A minibinder for a blue copper domain protein

The target was a blue (type 1) copper domain-containing protein from an Acidimicrobiales bacterium, and the starting design was a three-helix minibinder of 65 residues. Nothing was measured: all structures and outcomes here were computed predictions.

Target sequence: MGIAVAVALLVGASACGDDDGDEAADTSATSTTAEATTTTLGVTTVEVVARDYTFDGVPETVAAGSTISITTEDGGEPHEFVAARLPDGETRSVDELIALPEAEFGALFADEEGTLVTIALPGTTDTPGPVVGDGTLTLPGRYLYLCTFPQGTTVEDVQNATGPLQGEDPHYTLGMFGELTVEEVGSGG

Starting binder sequence: NKYFIYYLQYRSIVYLLLRQLDPEVGKKIAKEYAEKLEKEEDEEKKHEIWQEMIKKLKEKLEEQQ

The predicted pose of the binder on its target:
Amino acid sequence: MGIAVAVALLVGASACGDDDGDEAADTSATSTTAEATTTTLGVTTVEVVARDYTFDGVPETVAAGSTISITTEDGGEPHEFVAARLPDGETRSVDELIALPEAEFGALFADEEGTLVTIALPGTTDTPGPVVGDGTLTLPGRYLYLCTFPQGTTVEDVQNATGPLQGEDPHYTLGMFGELTVEEVGSGG
Amino acid sequence: NKYFIYYLQYRSIVYLLLRQLDPEVGKKIAKEYAEKLEKEEDEEKKHEIWQEMIKKLKEKLEEQQ
């Protein structure tokens, strides 16, 4: 039973989030030129803003291999962007999915291979490292994304946590969720 | 079951700790605990393994300081 513990904390080989930079094969990334000059599906880093309690700037569609960089608004709560690839053939809306019983809902996030995680404290920006998966939206498919932190979570709560974060409703119950589609590279035509 | 969301939170907490640690130290610990978690089937014991991992990462971070 994929109870989801495949801890992709296997730390993508060469990167542990410190001097990793040289190995990130960004040499093929091209969105570093002034701006994306086209709207075709090229691999990119998408910049998203996390606020209490919403994500701004998540595209409807992105190329496989792209990643999500989040900036959490200063003065608010810490946020995470957790995206999980839904099984092929899943047709329920994300509104229906987040209303599932907790056991079934949680199982949607069991597949580490189809998961992207990035976390930013207020006033900071994070681009996922290869701690979970390879730090990209690697697999084509339909993704549900959300923040699970409880309402009222502080920076200190996150930094001092030794167990689950305690608090009120998870941010996704306040509307901090959505969906996006990841498409194969070059399918834009 | 109703605690499944906690596994996502554990992963987020560990992610933040690994970003602060010496990469050689963090990688070794992460690999050790990933292997333990992959072999464990009991949900309650998985909670314990996660919490032990977090405690160990925090101890190593304190040693770095």
């Amino acid at each position: 039973m994929g109870i989801a513990v495949a801890v992709a904390l296997l730390v993508g080989a060469s990167a542990c989030g410190d001097d990793d930079g040289d190995e990130a094969a960004d040499t093929s990334a091209t969105s570093t030129t002034a701006e994306a000059t086209t709207t075709t599906l090229g691999v990119t880093t998408v910049e998203v803003v996390a606020r209490d309690y919403t994500f701004d700037g998540v595209p409807e569609t992105v190329a496989a291999g792209s990643t999500i960089s989040i900036t959490t608004e200063d003065g608010g709560e810490p946020h995470e962007f957790v995206a999980a690839r839904l099984p092929d053939g899943e047709t329920r809306s994300v509104d229906e999915l987040i209303a599932l019983p907790e056991a079934e809902f949680g199982a949607l996030f069991a597949d580490e291979e189809g998961t992207l995680v990035t976390i930013a404290l207020p006033g900071t920006t994070d681009t996922p490292g290869p701690v979970v998966g390879d730090g990209t939206l690697t697999l084509p498919g339909r993704y549900l994304y959300l923040c699970t932190f409880p309402q009222g979570t502080t920076v200190e709560d996150v930094q001092n946590a030794t167990g689950p974060l305690q608090g009120e409703d998870p941010h996704y119950t306040l509307g901090m969720f959505g969906e996006l589609t990841v498409e194969e590279v070059g399918s834009g035509g | 079951n109703k605690y499944f969301i906690y596994y996502l939170q554990y992963r987020s907490i560990v992610y933040l700790l690994l970003r602060q640690l010496d990469p050689e130290v963090g990688k070794k610990i992460a690999k050790e605990y990933a292997e333990k978690l992959e072999k464990e089937e009991d949900e309650e014991k998985k909670h314990e393994i996660w919490q032990e991992m977090i405690k160990k990462l925090k101890e190593k971070l304190e040693e770095q300081q």

The binder lay against the target mainly through helix 1. At one end, its F4, I5 and L8 met a largely nonpolar target patch of F105, G106, F109 and A110. Binder Y6, Y10 and I13 followed the target loop from A161 to P164, while Q9 hydrogen-bonded to the target backbone at T148 and L165. Binder S12, Y15 and L16 surrounded target I119, and binder R11 and R19 formed salt bridges with target E112 and D126, respectively. From helix 3, W50 touched target L9, and I54 and K58 reached target T162.

Each trial made one or two replacements in the parent, the best binder up to that point.

Trial 1. The replacement was Q to V at position 9, in helix 1, where glutamine had hydrogen-bonded to the backbone of target T148 and L165. Relative to the parent, it was predicted to strongly disfavor complex formation and was discarded. No reliable pose emerged, probably because the short, nonpolar valine could supply neither bond.

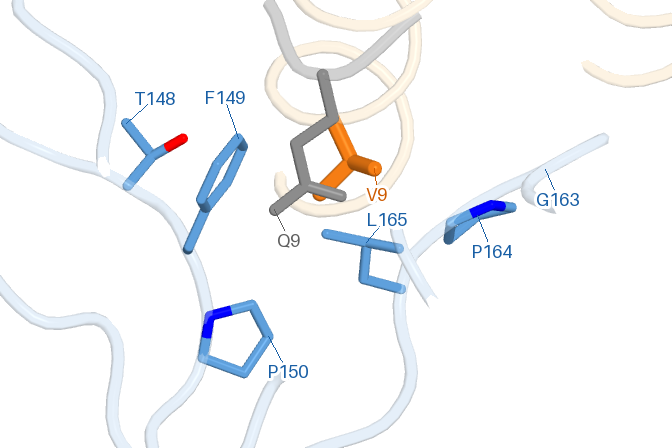
Q to V at position 9 is shown near target T148 and L165, with the old side chain gray, the new one orange and target residues blue. These views use one predicted model apiece and draw its polar contacts as dashes; only those that persist from model to model count as bonds in the text.

Trial 2. Q to R at position 9 changed the same glutamine, alongside I to V at position 54, which touched target T162 from helix 3. Carrying both, the binder was expected to attach less firmly, and the parent stayed. R9 kept the backbone bonds and V54 still met T162, but the pose shifted. Arginine may have fitted the site less well, though its effect was not separated from the valine's.

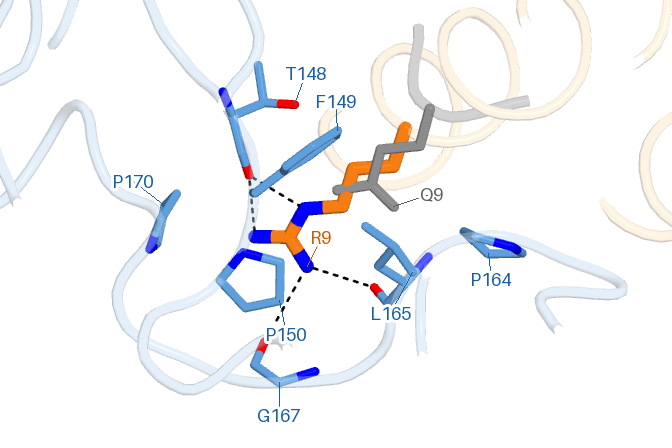
Q to R at position 9 is shown with target T148, P150 and L165.

Trial 3. F to S at position 4 was paired with S to Q at position 12. F4 had rested on target G106 and A110, while S12 had hydrogen-bonded to target E80 and touched I119. Predicted binding got much worse, and the pair was dropped. In a shifted pose, Q12 bonded to target E80 and T148, but S4 only grazed G106. Lost aromatic packing or crowding by glutamine could have outweighed the added bond.

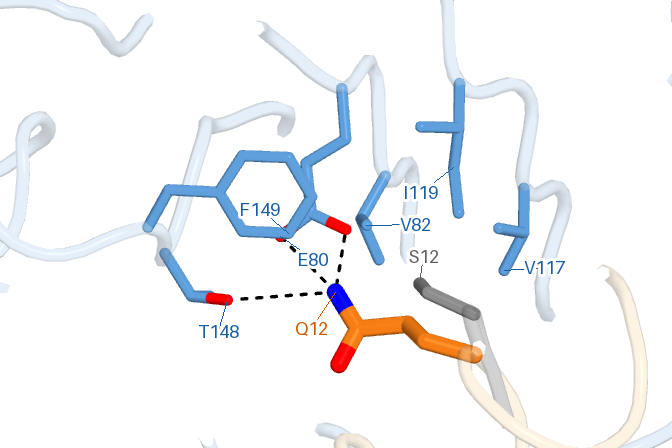
S to Q at position 12 is shown with target E80, I119 and T148.

Trial 4. L to Y at position 8 altered a contact with target F109, and S to P at position 12 removed the hydroxyl bonded to target E80. The computed verdict was destabilizing for binding, so neither was kept. Y8 met target F109 and T148, and P12 met target F149, but the binder moved and its Q9 lost the bond to T148. Proline, which lacks a backbone amide hydrogen, may have distorted helix 1.

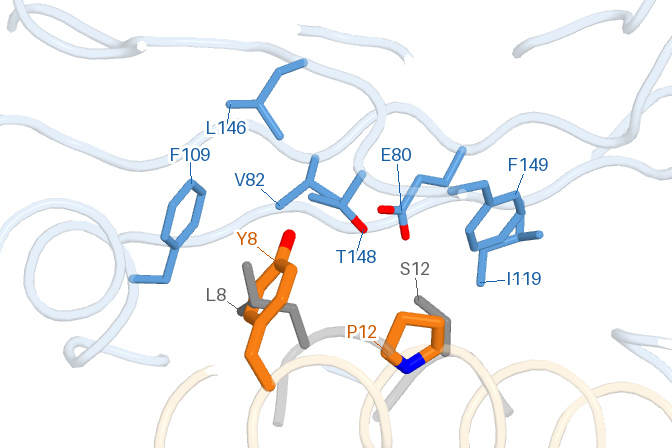
L to Y at position 8 and S to P at position 12 appear with target E80, F109 and F149.

Trial 5. Y to A at position 10 removed a ring lying on target G163 and P164. K to Y at position 58 replaced a lysine that touched target T162 and bonded to the backbone of Q159 and A161. With these introduced, predicted affinity fell, and the parent remained. Y58 preserved both bonds, whereas A10 had no lasting contact, making the missing ring a plausible cause.

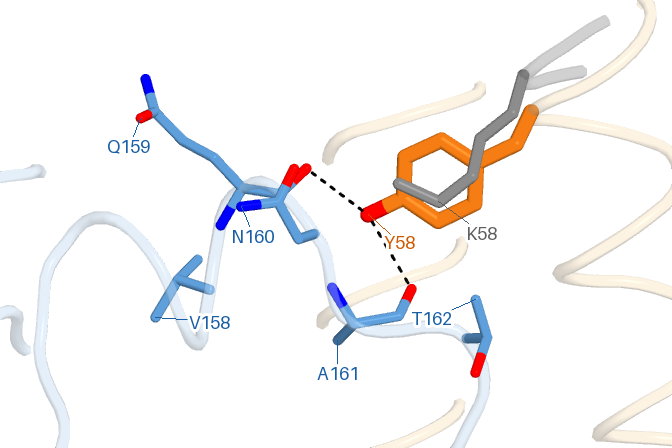
K to Y at position 58 is shown with target Q159, N160 and A161.

Trial 6. Y to F at position 6, against target P164, came with Q to I at position 20, which had no stable target contact. Relative to the parent, the pair seemed to leave modelled complex formation about the same and was not adopted. F6 still covered P164, suggesting that the hydroxyl was dispensable, and I20 stayed off the interface. Binder R11 lost its salt bridge, while binder L18 reached target V132.

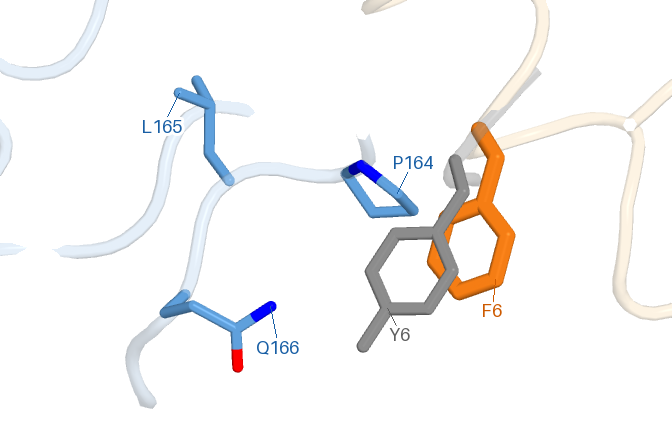
Y to F at position 6 is shown with target P164 and L165.

Trial 7. R to N at position 19 removed the salt bridge to target D126, and E to V at position 38 changed a helix 2 residue with no regular target partner. Carrying both, the binder was expected to attach more firmly, and it became the parent. The pose shifted, with N19 bonding to the backbone of target T127 and touching V132, while binder R11 parted from target E112. The short amide may have suited this loop, although V38, still without a partner, could have helped by removing negative charge facing an acidic target.

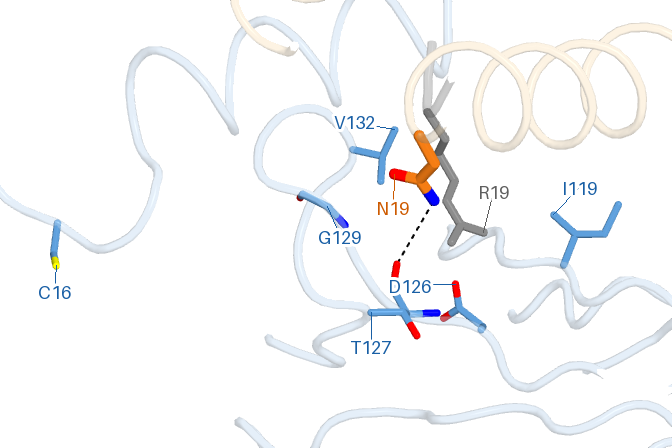
R to N at position 19 is shown with target D126, T127 and V132.

Trial 8. K to H at position 46 changed a helix 3 residue that made no persistent target contact. Here, predicted binding got much worse, and lysine was retained. H46 merely brushed target I3, yet binder Q9 lost its packing against target F149 and L165, and binder R11 lost a backbone bond to target T115. The local contacts did not explain these distant losses.

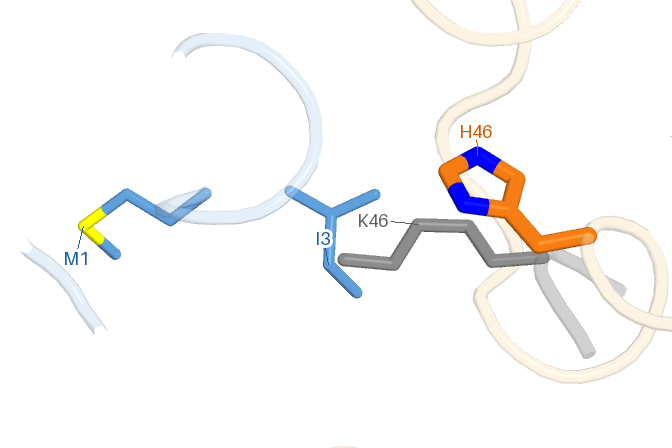
K to H at position 46 is shown with target M1 and I3.

Trial 9. Y to N at position 6 took the ring off target P164, while V to I at position 38 enlarged a residue outside the stable interface. The computed verdict was strongly destabilizing for binding, and both were rejected. N6 still touched P164, but the pose moved and binder R11 lost target T115 and V117. Since phenylalanine had been tolerated, position 6 may have needed an aromatic face against the proline, although I38 could have contributed.

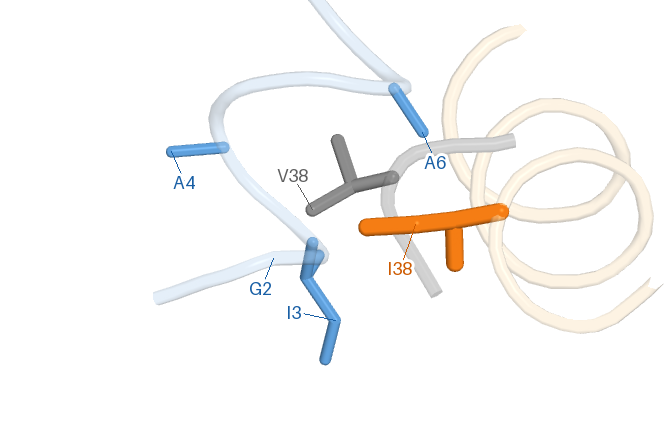
V to I at position 38 is shown with target I3 and A6.

Trial 10. Q to F at position 9 and S to M at position 12 replaced the side chains that hydrogen-bonded to target T148, L165 and E80, both of which also touched target F149. With these introduced, predicted affinity fell sharply, and the parent stood. The variant could not be placed reliably. Bulky nonpolar groups presumably left the target's polar groups unsatisfied.

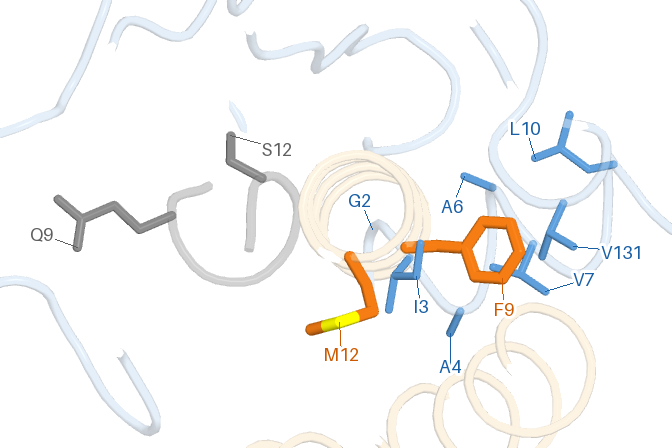
Q to F at position 9 and S to M at position 12 appear with target I3, A6 and V131, the variant overlaid on the parent's pose.

Trial 11. N to A at position 1 accompanied R to Q at position 11. N1 had shared a backbone hydrogen bond with target A103, and R11 had bonded to the backbone of target T115 and touched V117. Relative to the parent, the pair was predicted to leave complex formation essentially unaffected and was not kept. A1 met target G106, and Q11 lay against target I3 and V117, so new packing perhaps offset the lost bonds.

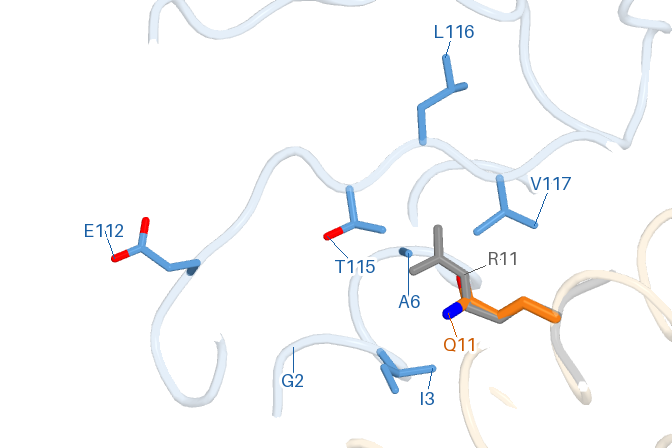
R to Q at position 11 is shown with target I3, T115 and V117.

Trial 12. F to Y at position 4, over target G106 and F109, was combined with I to F at position 54, beside target T162. Carrying both, the binder was expected to attach about as firmly, so the parent stayed. Y4 covered target G106 and A110, and F54 met target A161 and T162. Both sites apparently had room for larger groups, with contacts gained and lost elsewhere.

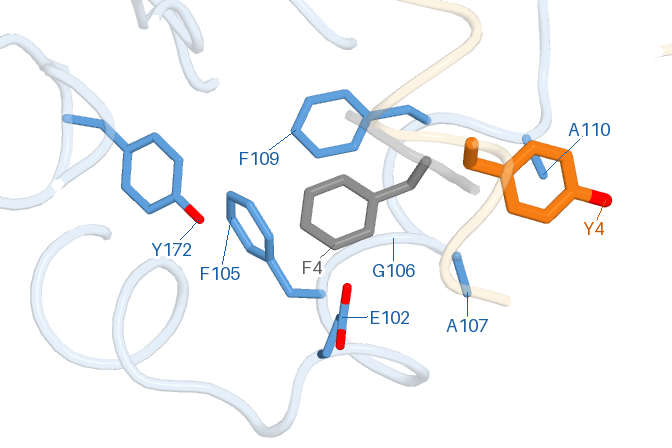
F to Y at position 4 is shown with target G106, F109 and A110.

Trial 13. L to H at position 8, against target V82 and F109, came with K to W at position 58, where lysine had bonded to the backbone of target Q159 and touched T162. For this pair, predicted binding got much worse, and neither was retained. H8 kept the same neighbors, while W58 touched Q159 without bonding to it. A polar ring in a nonpolar patch, the lost bond, or both could have been responsible.

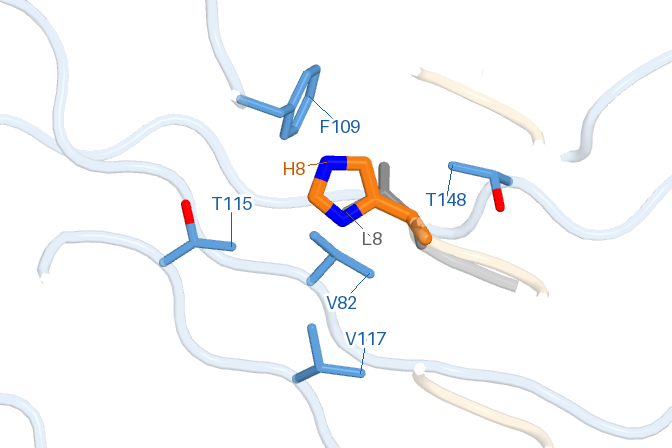
L to H at position 8 is shown with target V82 and F109.

Trial 14. H to Q at position 47 replaced a helix 3 ring that rested on target P164. The computed verdict was strongly destabilizing for binding, and histidine stayed. Q47 found no lasting target contact. As this replacement came alone, it suggested that packing the ring against the proline mattered considerably.

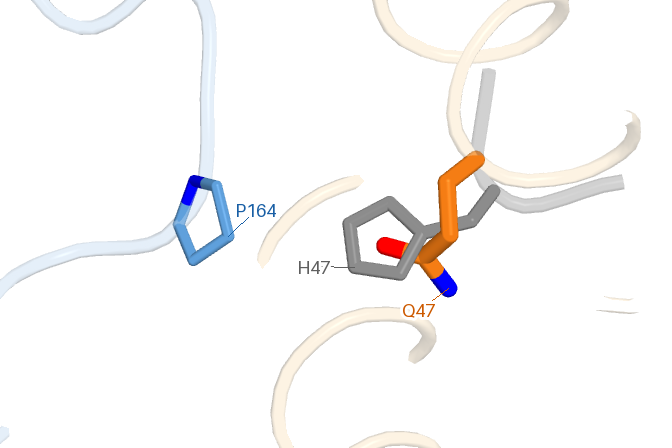
H to Q at position 47 is shown with target P164.

Trial 15. R to I at position 11 changed the partner of target T115 and V117, while V to Y at position 14 enlarged a helix 1 residue with no regular target contact. With both introduced, predicted affinity fell steeply, and they were discarded. No dependable pose was available to explain the loss. Glutamine had been tolerated at position 11, so isoleucine's branched, nonpolar shape or tyrosine's bulk seemed likelier causes than the missing charge.

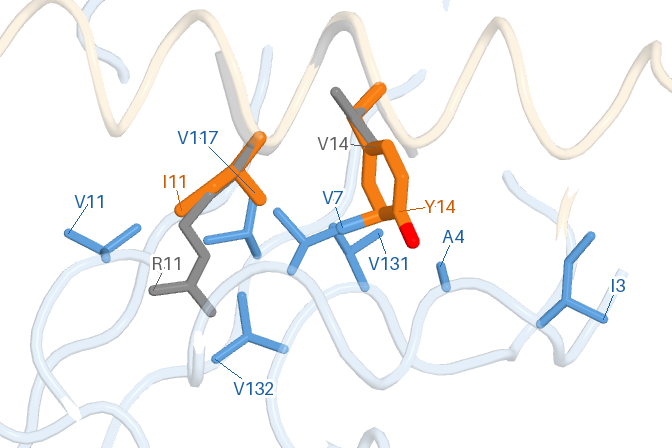
R to I at position 11 and V to Y at position 14 appear with target I3, V117 and V132.

Trial 16. N to Q at position 1, whose backbone had bonded to target A103, was paired with Y to N at position 7, which lacked a stable target contact. Relative to the parent, the pair was predicted to favor complex formation and was carried forward. Q1 only skimmed target E102, and N7 remained off the interface. The contacts did not account for the gain, and neither replacement could be credited alone.

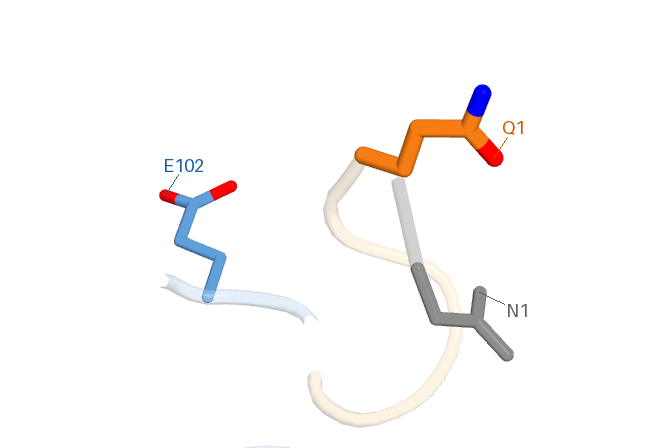
N to Q at position 1 is shown near target E102, with the earlier binder overlaid on the variant's pose.

Trial 17. Y to A at position 15 removed a side chain that touched target T118, I119 and V132 and hydrogen-bonded to D126. Predicted binding stayed roughly where it was, and the parent kept its tyrosine. A15 touched only V132. Despite its broad contacts, tyrosine apparently contributed little overall, perhaps because its hydrogen bond merely replaced bonds to water.

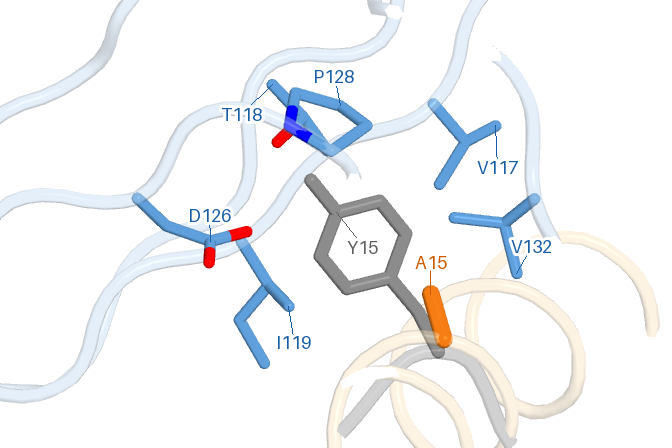
Y to A at position 15 is shown with target I119, D126 and V132.

Trial 18. L to M at position 8 changed the residue seated among target V82, F109 and T148. With methionine there, predicted binding got better, and the replacement was kept. M8 held V82 and T148 but left F109, while binder N19 and Q51 gained contacts with target P128 and G163, respectively. The flexible, unbranched chain may have let the binder settle better than leucine or the tyrosine and histidine rings had.

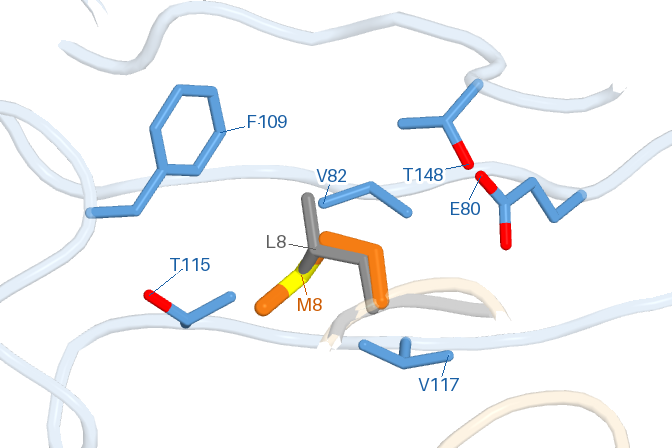
L to M at position 8 is shown with target V82, F109 and T148.

The best design came from trial 18 and differed from the start by Q1, N7, M8, N19 and V38. It was predicted to bind far better than the starting design, with a confidently modelled interface.

Final binder sequence: QKYFIYNMQYRSIVYLLLNQLDPEVGKKIAKEYAEKLVKEEDEEKKHEIWQEMIKKLKEKLEEQQ

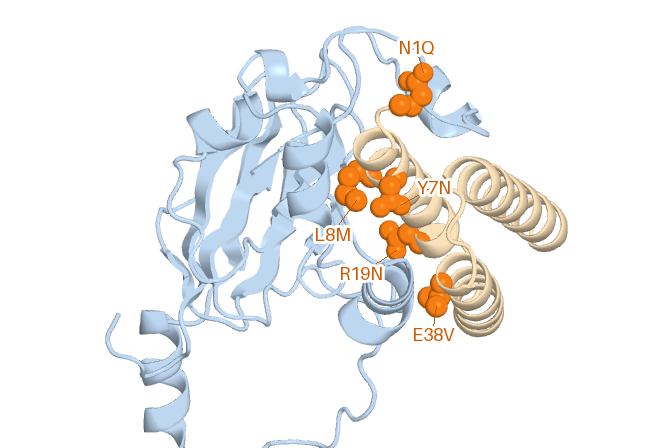
The final complex is shown with the target pale blue, the binder pale orange and the side chains that differ from the start as orange spheres.

For this target, the predictions favored a main helix with a polar center flanked by nonpolar packing. Binder Q9 reached the target backbone at T148 and L165, and the small S12 bonded to target E80, although serine was only ever replaced alongside another residue. Position 8 did best with flexible methionine against target V82 and T148. Rings were favored at binder position 4, over the target's F105 to F109 patch, and at positions 6 and 47, near target P164, though only position 47 was tested alone.

At the edges, the favored design used N19 and K58 to hydrogen-bond to target loop backbones, and laid A30, A34 and V38 of helix 2 against the target's nonpolar N-terminal helix. Their separate contributions remained unresolved. Binder position 15 accepted alanine, and in paired replacements position 11 accepted glutamine and position 54 phenylalanine.

The predictions most directly disfavored valine at binder position 9, histidine at 46 and glutamine at 47. Paired replacements also cautioned against proline or larger residues at 12, rings at 8 or 58, loss of the rings at 4, 6 or 10, and isoleucine at 11 together with tyrosine at 14.